# Fitting an antibody to a small zinc finger protein

How can an antibody cover exposed hydrophobic side chains while also satisfying the charges and backbone groups scattered among them? That is the problem posed by this site on the small CPxCG-related zinc finger protein from Halobacteria.

Target sequence: MVERTYRCSNCLDNTVSRGFDVSHLSVTCGDCGEFARFVNDDVFEQYRAFEEAPPDHLEWDRLDRAEKFMISDQVVREGRSIEDFEITEA

Starting antibody Fv: VH: QVQLVQSGAEVKKPGASVKVSCKASGYNFRHRSMHWVRQAPGQGLEWVGWIFAAIRNQFYAQKFRGRVTMTRDTSISTAYMELSRLRSDDTAVYYCARDLSETVDEVLKYWGRGTLVTVSS VL: QAVLTQPPSVSGAPGQRVTISCTGSSSDIEPEPDKHWYQQLPGTAPKLLIYGNNNRPSGVPDRFSGSKSGTSASLAITGLQAEDEADYYCQSADGREHAFVFGGGTQLTVL

In silico complex, binder last:
Amino acid sequence: MVERTYRCSNCLDNTVSRGFDVSHLSVTCGDCGEFARFVNDDVFEQYRAFEEAPPDHLEWDRLDRAEKFMISDQVVREGRSIEDFEITEA
Amino acid sequence: QVQLVQSGAEVKKPGASVKVSCKASGYNFRHRSMHWVRQAPGQGLEWVGWIFAAIRNQFYAQKFRGRVTMTRDTSISTAYMELSRLRSDDTAVYYCARDLSETVDEVLKYWGRGTLVTVSS
Amino acid sequence: QAVLTQPPSVSGAPGQRVTISCTGSSSDIEPEPDKHWYQQLPGTAPKLLIYGNNNRPSGVPDRFSGSKSGTSASLAITGLQAEDEADYYCQSADGREHAFVFGGGTQLTVL
Repeated sequence: MVERTYRCSNCLDNTVSRGFDVSHLSVTCGDCGEFARFVNDDVFEQYRAFEEAPPDHLEWDRLDRAEKFMISDQVVREGRSIEDFEITEA
Repeated sequence: QVQLVQSGAEVKKPGASVKVSCKASGYNFRHRSMHWVRQAPGQGLEWVGWIFAAIRNQFYAQKFRGRVTMTRDTSISTAYMELSRLRSDDTAVYYCARDLSETVDEVLKYWGRGTLVTVSS
Repeated sequence: QAVLTQPPSVSGAPGQRVTISCTGSSSDIEPEPDKHWYQQLPGTAPKLLIYGNNNRPSGVPDRFSGSKSGTSASLAITGLQAEDEADYYCQSADGREHAFVFGGGTQLTVL
């Protein structure tokens, strides 16, 4: 059984560990108190990579966190190319 | 106040398509997803799919892949669900529903009143 | 393949306690996902009742409560009232494909 770490998408600080490998789970965060999505650390690391080197074509800084996590999830866990995503102007 | 106002009832023949609309107000439509759930007469709730508005990313239940298309028009805060190649067992009330919050997108807090789609010859 | 199993019907007399179970099948994507509960009165859209197994949204009476043990979740209704006669659905993530699933529903009859 391989342990996986999941990080609170609301506060980005708290983590929980589980013996299964999925994109996310949802639990009440012990730190921030919100019932929130906890993303697999591979998704979180992809999110951090994009935060450090934003894809130019998406206007990354205009996305909210949930959108950024969804893109990161699809890239790292589903193998989609970042170039397959588009953003609609607000 | 979050409100979801759906288009009116539709009567369709088998083989046709239907496009149901859901106009949202009371929140920033661009930053939220919209779910679609249907309920055939006398039956339970059935999740159809969801769409992220800003990045135009959709997920559909396996049963509907190839027949359903979810779209949106962010300029008028409206989500759409189109179901093609209709059959009589697609007769149902179709609901749009929005999540509880940005971080709790699997929990459906806000619901439209539903759109009855009747498929008959 | 994620499936949520509920009893088709339950019944109780006014003032009694009833429970409605929701049992998930194993999934290699999200075993033991949290469960959410919806009430549907005749002719109306569903209403969120409980989320994250045991959280009550504002406006839901405290006689409604939820719990989870392993792959099984329960909705409990105490002090049963005539207006509780409705259909009740559990729901959870289907995990793998960013998808969701509802249970088959439970018809509650108040005797």

All structures and outcomes here come from comparing computed predictions, not from measurements. Antibody residues carry H: or L: for the heavy or light chain, target residues have no prefix, and numbering is sequential along each chain. Each step modifies the baseline, the best design so far.

## Arginine in place of H:Phe52, leucine in place of L:Ile29

H:Phe52 rests against Glu67 and Met70 on a target helix, while L:Ile29 grazes Val22. Does arginine near that glutamate, together with leucine in the light chain, help?

By the model, this design is less likely to bind, so the baseline stays. H:Arg52 keeps Met70 but loses Glu67, H:Trp50 and H:Phe59 lose Met70, and L:Leu29 only brushes Gly19. The loss of aromatic cover around the methionine may be responsible.

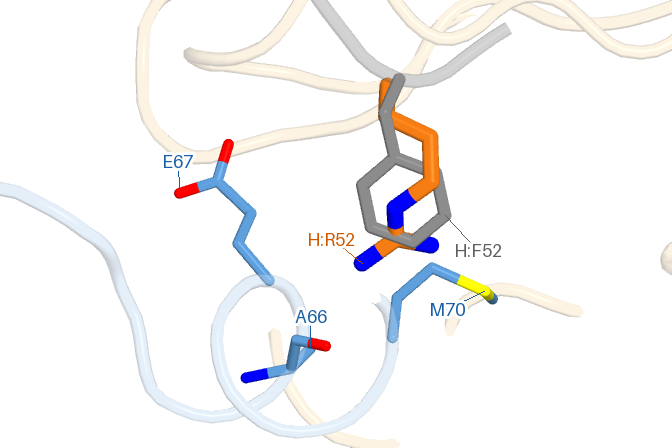
Arginine (orange) in place of H:Phe52 (gray) is shown with the target's Ala66, Glu67 and Met70 (blue). Dashes in these pictures mark polar contacts in a single prediction; the discussion ignores those that don't recur across predictions.

## Threonine in place of H:Ile55, leucine in place of L:His98

H:Ile55 touches Ile71, and L:His98 touches Met70 while hydrogen-bonding to Asp73. What happens when the first becomes polar and the second nonpolar?

Binding becomes far less likely by the model, and both substitutions are dropped. The antibody cannot be placed reliably, so no new contacts can be read. Either original side chain, or both, may be important.

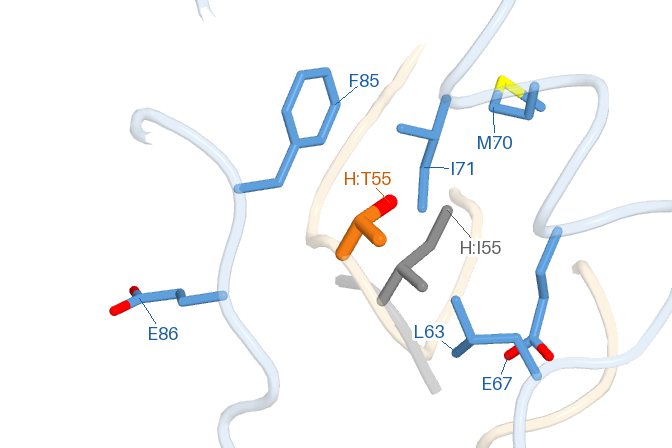
Threonine in place of H:Ile55 is shown with Glu67, Met70 and Ile71.

## Tyrosines in place of H:His31 and H:Phe59

H:His31 skims Arg62 and Asp64, and H:Phe59 lies against Met70 and Gln74. Is a hydroxyl-bearing ring welcome at these positions?

The model finds the pair less likely to bind, and neither is kept. H:Tyr31 remains peripheral, while H:Tyr59 exchanges its packing for a hydrogen bond to Gln74. That bond may be poor compensation for uncovering Met70.

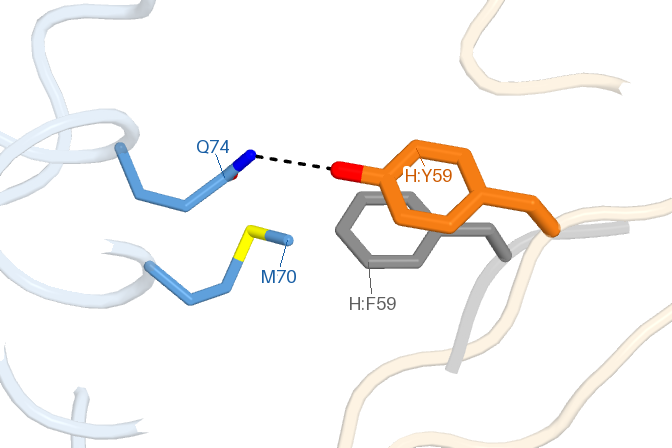
Tyrosine in place of H:Phe59 appears with Met70 and Gln74.

## Arginine in place of H:Ala54, threonine in place of H:Asn57

In CDR-H2, H:Ala54 pairs its backbone with that of Thr88, and H:Asn57 hydrogen-bonds to Arg80. How do a long cation and a short, branched alcohol fare here?

This design is more likely to bind, by the model, and becomes the baseline. H:Arg54 keeps the backbone pairing, forms a salt bridge with Glu67, bonds to the Arg62 backbone and leans on Ile87. H:Thr57 loses the Arg80 bond, while L:Gly95 and L:His98 gain bonds to Ser23. Arginine, offering both charge and a hydrocarbon stem, probably drives the gain, although it is not tested alone.

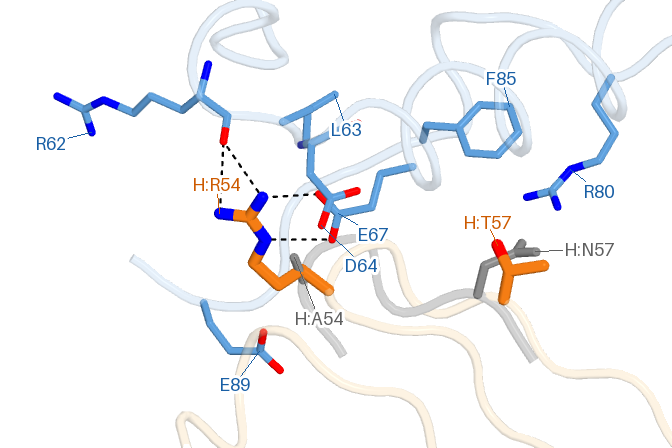
Arginine in place of H:Ala54 and threonine in place of H:Asn57 appear with Arg62, Glu67 and Arg80.

## Alanine in place of H:Phe59, leucine in place of L:Gly95

H:Phe59 covers Met70 and Gln74, and L:Gly95 bonds through its backbone to Ser23. Can bulk be removed from one and added to the other?

The result is far less likely to bind in the model and is discarded. H:Ala59 makes no lasting contact. L:Leu95 reaches Val22 and His24, but its Ser23 bonds disappear, as does the backbone pairing of L:Asp34 with Ser26. Both the missing ring and the disturbed backbone could contribute.

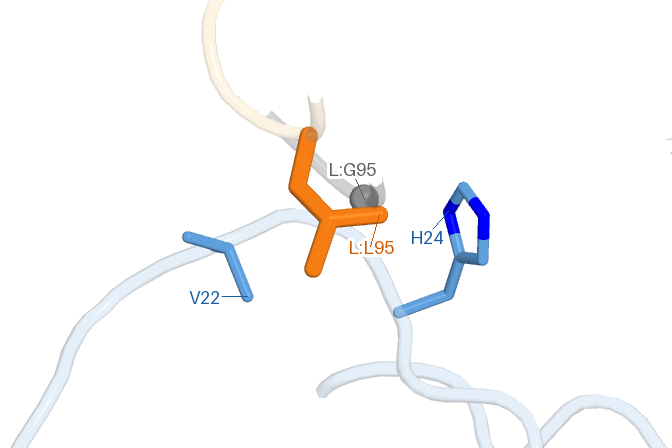
Leucine in place of L:Gly95 is drawn with Val22 and His24.

## Arginine in place of H:Phe52, histidine in place of H:Arg56

H:Phe52 now touches Ala66, Glu67 and Met70, and H:Arg56 forms a salt bridge with Glu86. What if the positive charge moves along the loop?

The model rates binding far less likely, leaving the baseline unchanged. H:Arg52 pairs with Asp64 and retains Met70 but leaves Ala66 and Glu67, while H:His56 loses the Glu86 bridge. Both designs with H:Arg52 suffer, suggesting that charge cannot replace this ring, though each carries another substitution.

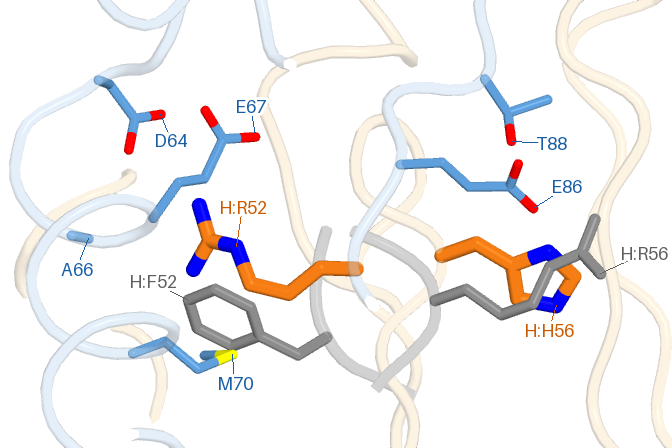
Arginine in place of H:Phe52 and histidine in place of H:Arg56 appear with Asp64, Met70 and Glu86.

## Asparagine in place of L:Pro33

L:Pro33, in CDR-L1, makes only glancing contact with Ser26 on a target strand. Does an amide suit this spot?

By the model, the variant is more likely to bind, and it becomes the baseline. L:Asn33 settles against Ser26 and hydrogen-bonds to its backbone, while L:Glu32 gains a salt bridge with Arg18. Proline cannot donate hydrogen bonds, so asparagine plausibly matches the strand better, and it may also free the loop to adjust.

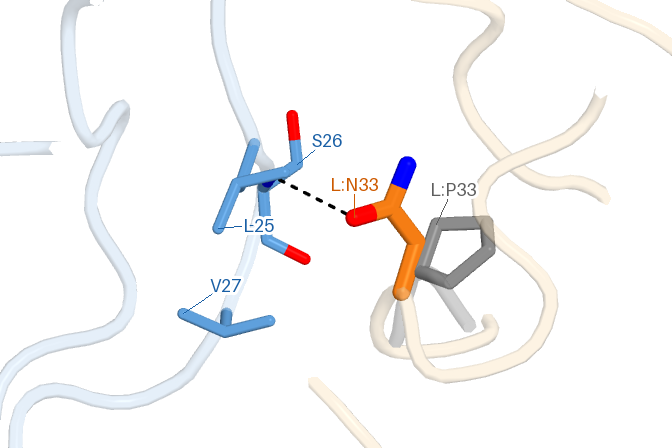
Asparagine in place of L:Pro33 is shown with Leu25, Ser26 and Val27.

## Tryptophan in place of H:Asp105, leucine in place of L:Asp34

H:Asp105 forms a salt bridge with Arg37. L:Asp34 bonds to Thr28, pairs with the Ser26 backbone and touches Val27 and Phe35. Can hydrophobic side chains stand in for these acids?

They leave the antibody less likely to bind, by the model, so both aspartates stay. H:Trp105 meets Arg37, Ala66 and Met70 without a salt bridge, and L:Leu34 keeps the backbone pairing but loses the Thr28 bonds. Extra packing apparently fails to repay the lost polar interactions.

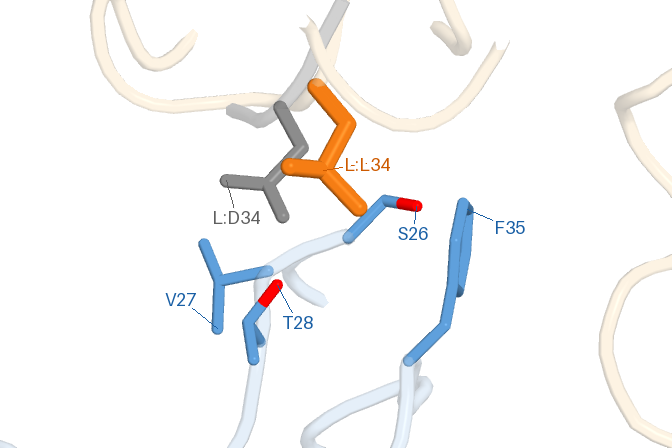
Leucine in place of L:Asp34 appears with Ser26, Val27, Thr28 and Phe35.

## Tyrosine in place of H:Phe52

H:Phe52 still sits against Ala66, Glu67 and Met70. What does adding only a hydroxyl do?

The modelled likelihood of binding is about the same, and phenylalanine stays. H:Tyr52 holds Glu67 and Met70 and hydrogen-bonds to the Ala66 backbone. Considered alongside the arginine variants, this suggests that the ring is what matters.

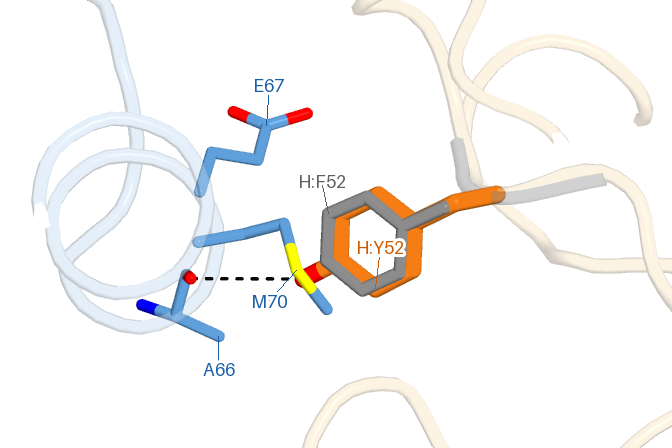
Tyrosine in place of H:Phe52 is drawn with Ala66, Glu67 and Met70.

## Proline in place of H:Arg56, glutamine in place of L:Asn33

In this baseline H:Arg56 rests on Thr88, and L:Asn33 bonds to the Ser26 backbone. Do a stiffer loop and a longer amide change anything?

The model sees binding as about equally likely, so the baseline stands. L:Gln33 preserves the backbone bond, H:Pro56 merely brushes Arg80 and Glu86, and H:Arg30 gains a salt bridge with Glu89. Either amide seems adequate and H:Arg56 dispensable, unless opposing effects cancel.

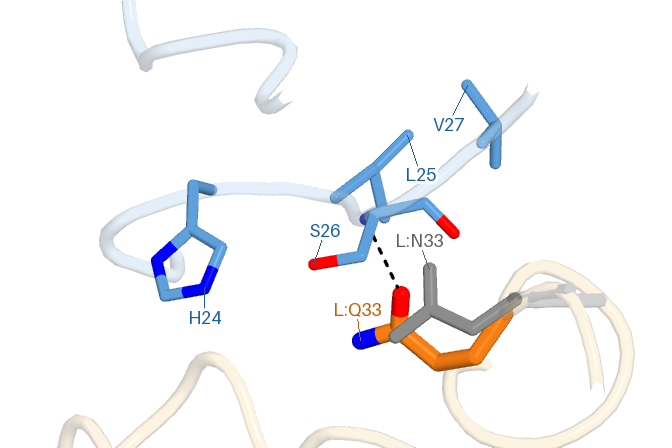
Glutamine in place of L:Asn33 appears with Leu25, Ser26 and Val27.

## Glycine in place of H:Arg56, lysine in place of L:Asn55

H:Arg56 touches Thr88, whereas L:Asn55, in CDR-L2, has no consistent target partner. What follows from removing one side chain and lengthening the other?

Together they make binding more likely by the model, and both enter the baseline. L:Lys55 reaches the Gly33 backbone with a hydrogen bond. H:Gly56 has no stable contact, but H:Arg54 gains Leu63, H:Arg30 gains Ala90 and H:Thr74 gains Thr88, while H:Phe52 releases Ala66. Lysine's reach, glycine's flexibility or both may explain the gain.

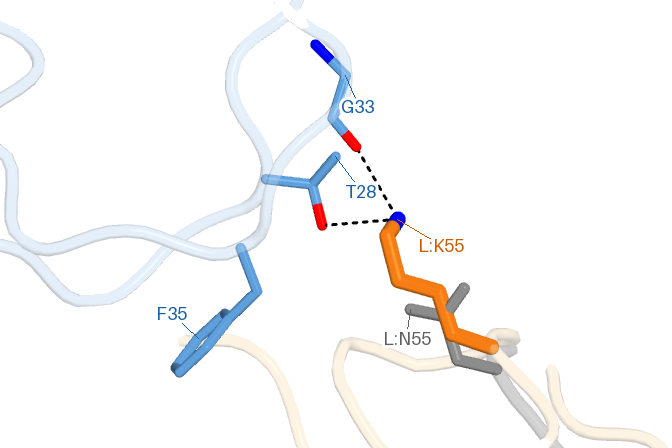
Lysine in place of L:Asn55 is shown with Thr28, Gly33 and Phe35.

## Arginines in place of H:His31 and H:Ile55

H:His31 hardly reaches Asp64, and H:Ile55 nestles against Glu67, Met70 and Ile71. With acids nearby, is more positive charge useful?

This version is far less likely to bind, by the model, and is set aside. H:Arg31 finds no steady partner. The antibody shifts, with H:Arg55 bridging to Glu59 but approaching the like charge of Arg62, and H:Arg54 losing its packing against Leu63 and Glu67. Removing a compact hydrophobic anchor probably unsettles the loop.

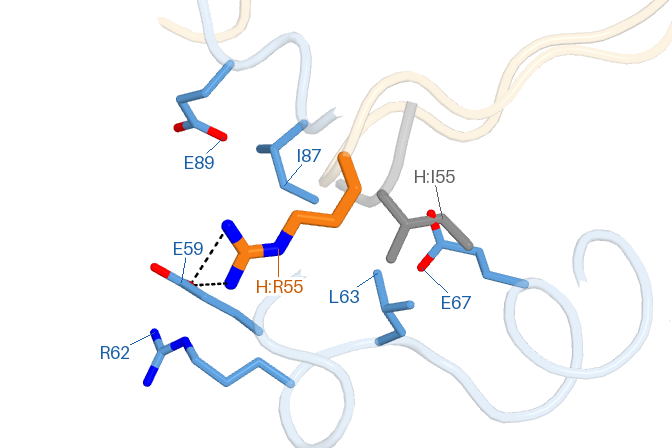
Arginine in place of H:Ile55 appears with Glu59, Arg62 and Leu63, the old binder overlaid on the new pose.

## Tyrosine in place of L:Ile29

L:Ile29 now lies against Phe20 and Val22. Does this nonpolar patch prefer an aromatic partner?

The design is about as likely to bind as before, by the model, so isoleucine remains. L:Tyr29 touches the same residues, while L:Glu32 loses Leu25. The patch appears to accept either shape.

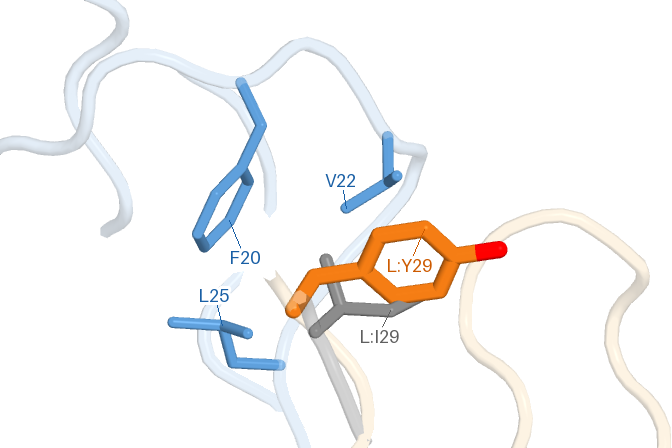
Tyrosine in place of L:Ile29 is drawn with Phe20, Val22 and Leu25.

## Arginine in place of L:Gly52

L:Gly52 sits just within reach of Thr28 and Phe35. Should a long side chain fill the space?

Binding is less likely by the model, and glycine is retained. L:Arg52 bonds to Thr28 and the Gly33 backbone and contacts Glu34 and Phe35. However, H:Val107 loses Phe35, L:Ile29 loses Val22 and L:Glu32 no longer lies against Arg18. The arginine seems to win its contacts at the expense of established ones.

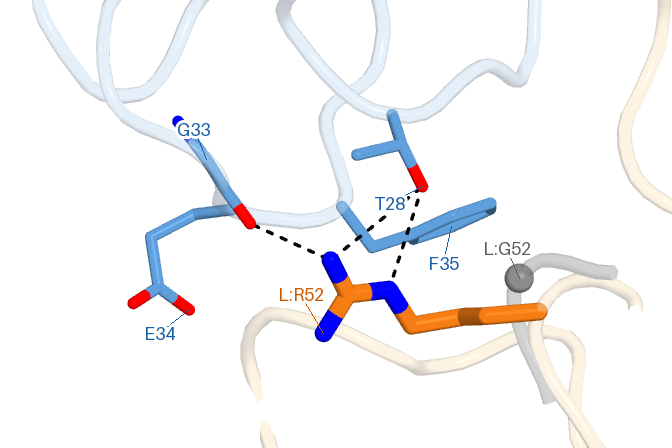
Arginine in place of L:Gly52 appears with Thr28, Gly33, Glu34 and Phe35.

## Lysine in place of H:Arg54, leucine in place of H:Val104

H:Arg54 now bridges Asp64 and Glu67, touches Leu63 and Ile87, and bonds to the Arg62 and Thr88 backbones. H:Val104 touches Phe35. How much do conservative substitutions matter here?

The model judges the pair far less likely to bind, and the baseline holds. H:Lys54 keeps most partners but loses Asp64 and Leu63. H:Leu104 still meets Phe35, but H:Val107 no longer does. Lysine may be unable to span the acids as arginine's broad guanidinium does, and leucine may crowd its neighbor; this step cannot separate the two.

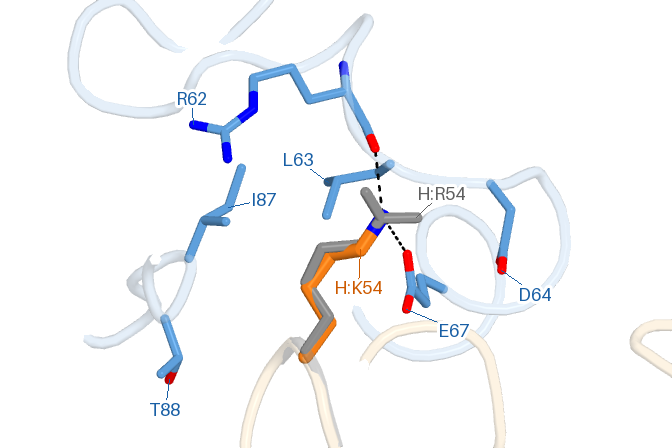
Lysine in place of H:Arg54 is shown with Leu63, Asp64, Glu67 and Ile87.

## The resulting design

The best design has arginine in place of H:Ala54, glycine in place of H:Arg56, threonine in place of H:Asn57, asparagine in place of L:Pro33 and lysine in place of L:Asn55. By the model, it is far more likely to bind than the starting antibody.

Final sequence: VH: QVQLVQSGAEVKKPGASVKVSCKASGYNFRHRSMHWVRQAPGQGLEWVGWIFARIGTQFYAQKFRGRVTMTRDTSISTAYMELSRLRSDDTAVYYCARDLSETVDEVLKYWGRGTLVTVSS VL: QAVLTQPPSVSGAPGQRVTISCTGSSSDIEPENDKHWYQQLPGTAPKLLIYGNNKRPSGVPDRFSGSKSGTSASLAITGLQAEDEADYYCQSADGREHAFVFGGGTQLTVL

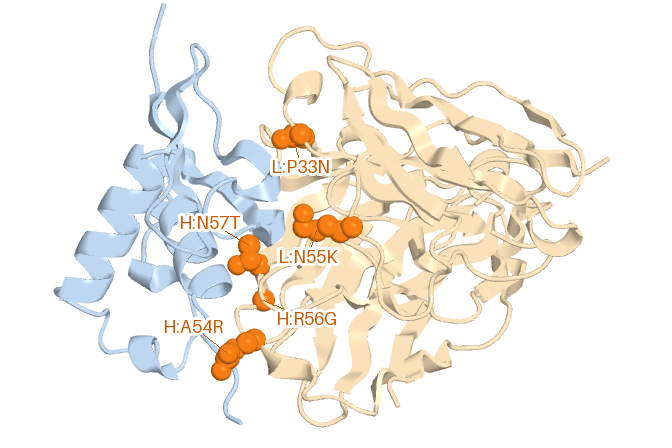
The final complex shows the target in pale blue, the antibody in pale orange and the changed side chains as orange spheres.

## What this target wants

Around the helix bearing Met70 and Ile71, the predictions favor an aromatic ring at H:52, isoleucine at H:55 and phenylalanine at H:59, with L:His98 bonding to Asp73. They favor arginine at H:54, where it reaches both Asp64 and Glu67.

Along the strands, they favor an amide at L:33 for the Ser26 backbone, and acids at L:34 for Thr28 and H:105 for Arg37. Compact valines at H:104 and H:107 cover Phe35, and lysine at L:55 is favored in combination with glycine at H:56.

The predictions discourage putting charge into the hydrophobic anchors, exchanging paired acids for nonpolar bulk, and enlarging L:Gly52 or L:Gly95. A new contact appears most useful when the anchoring contacts around it survive.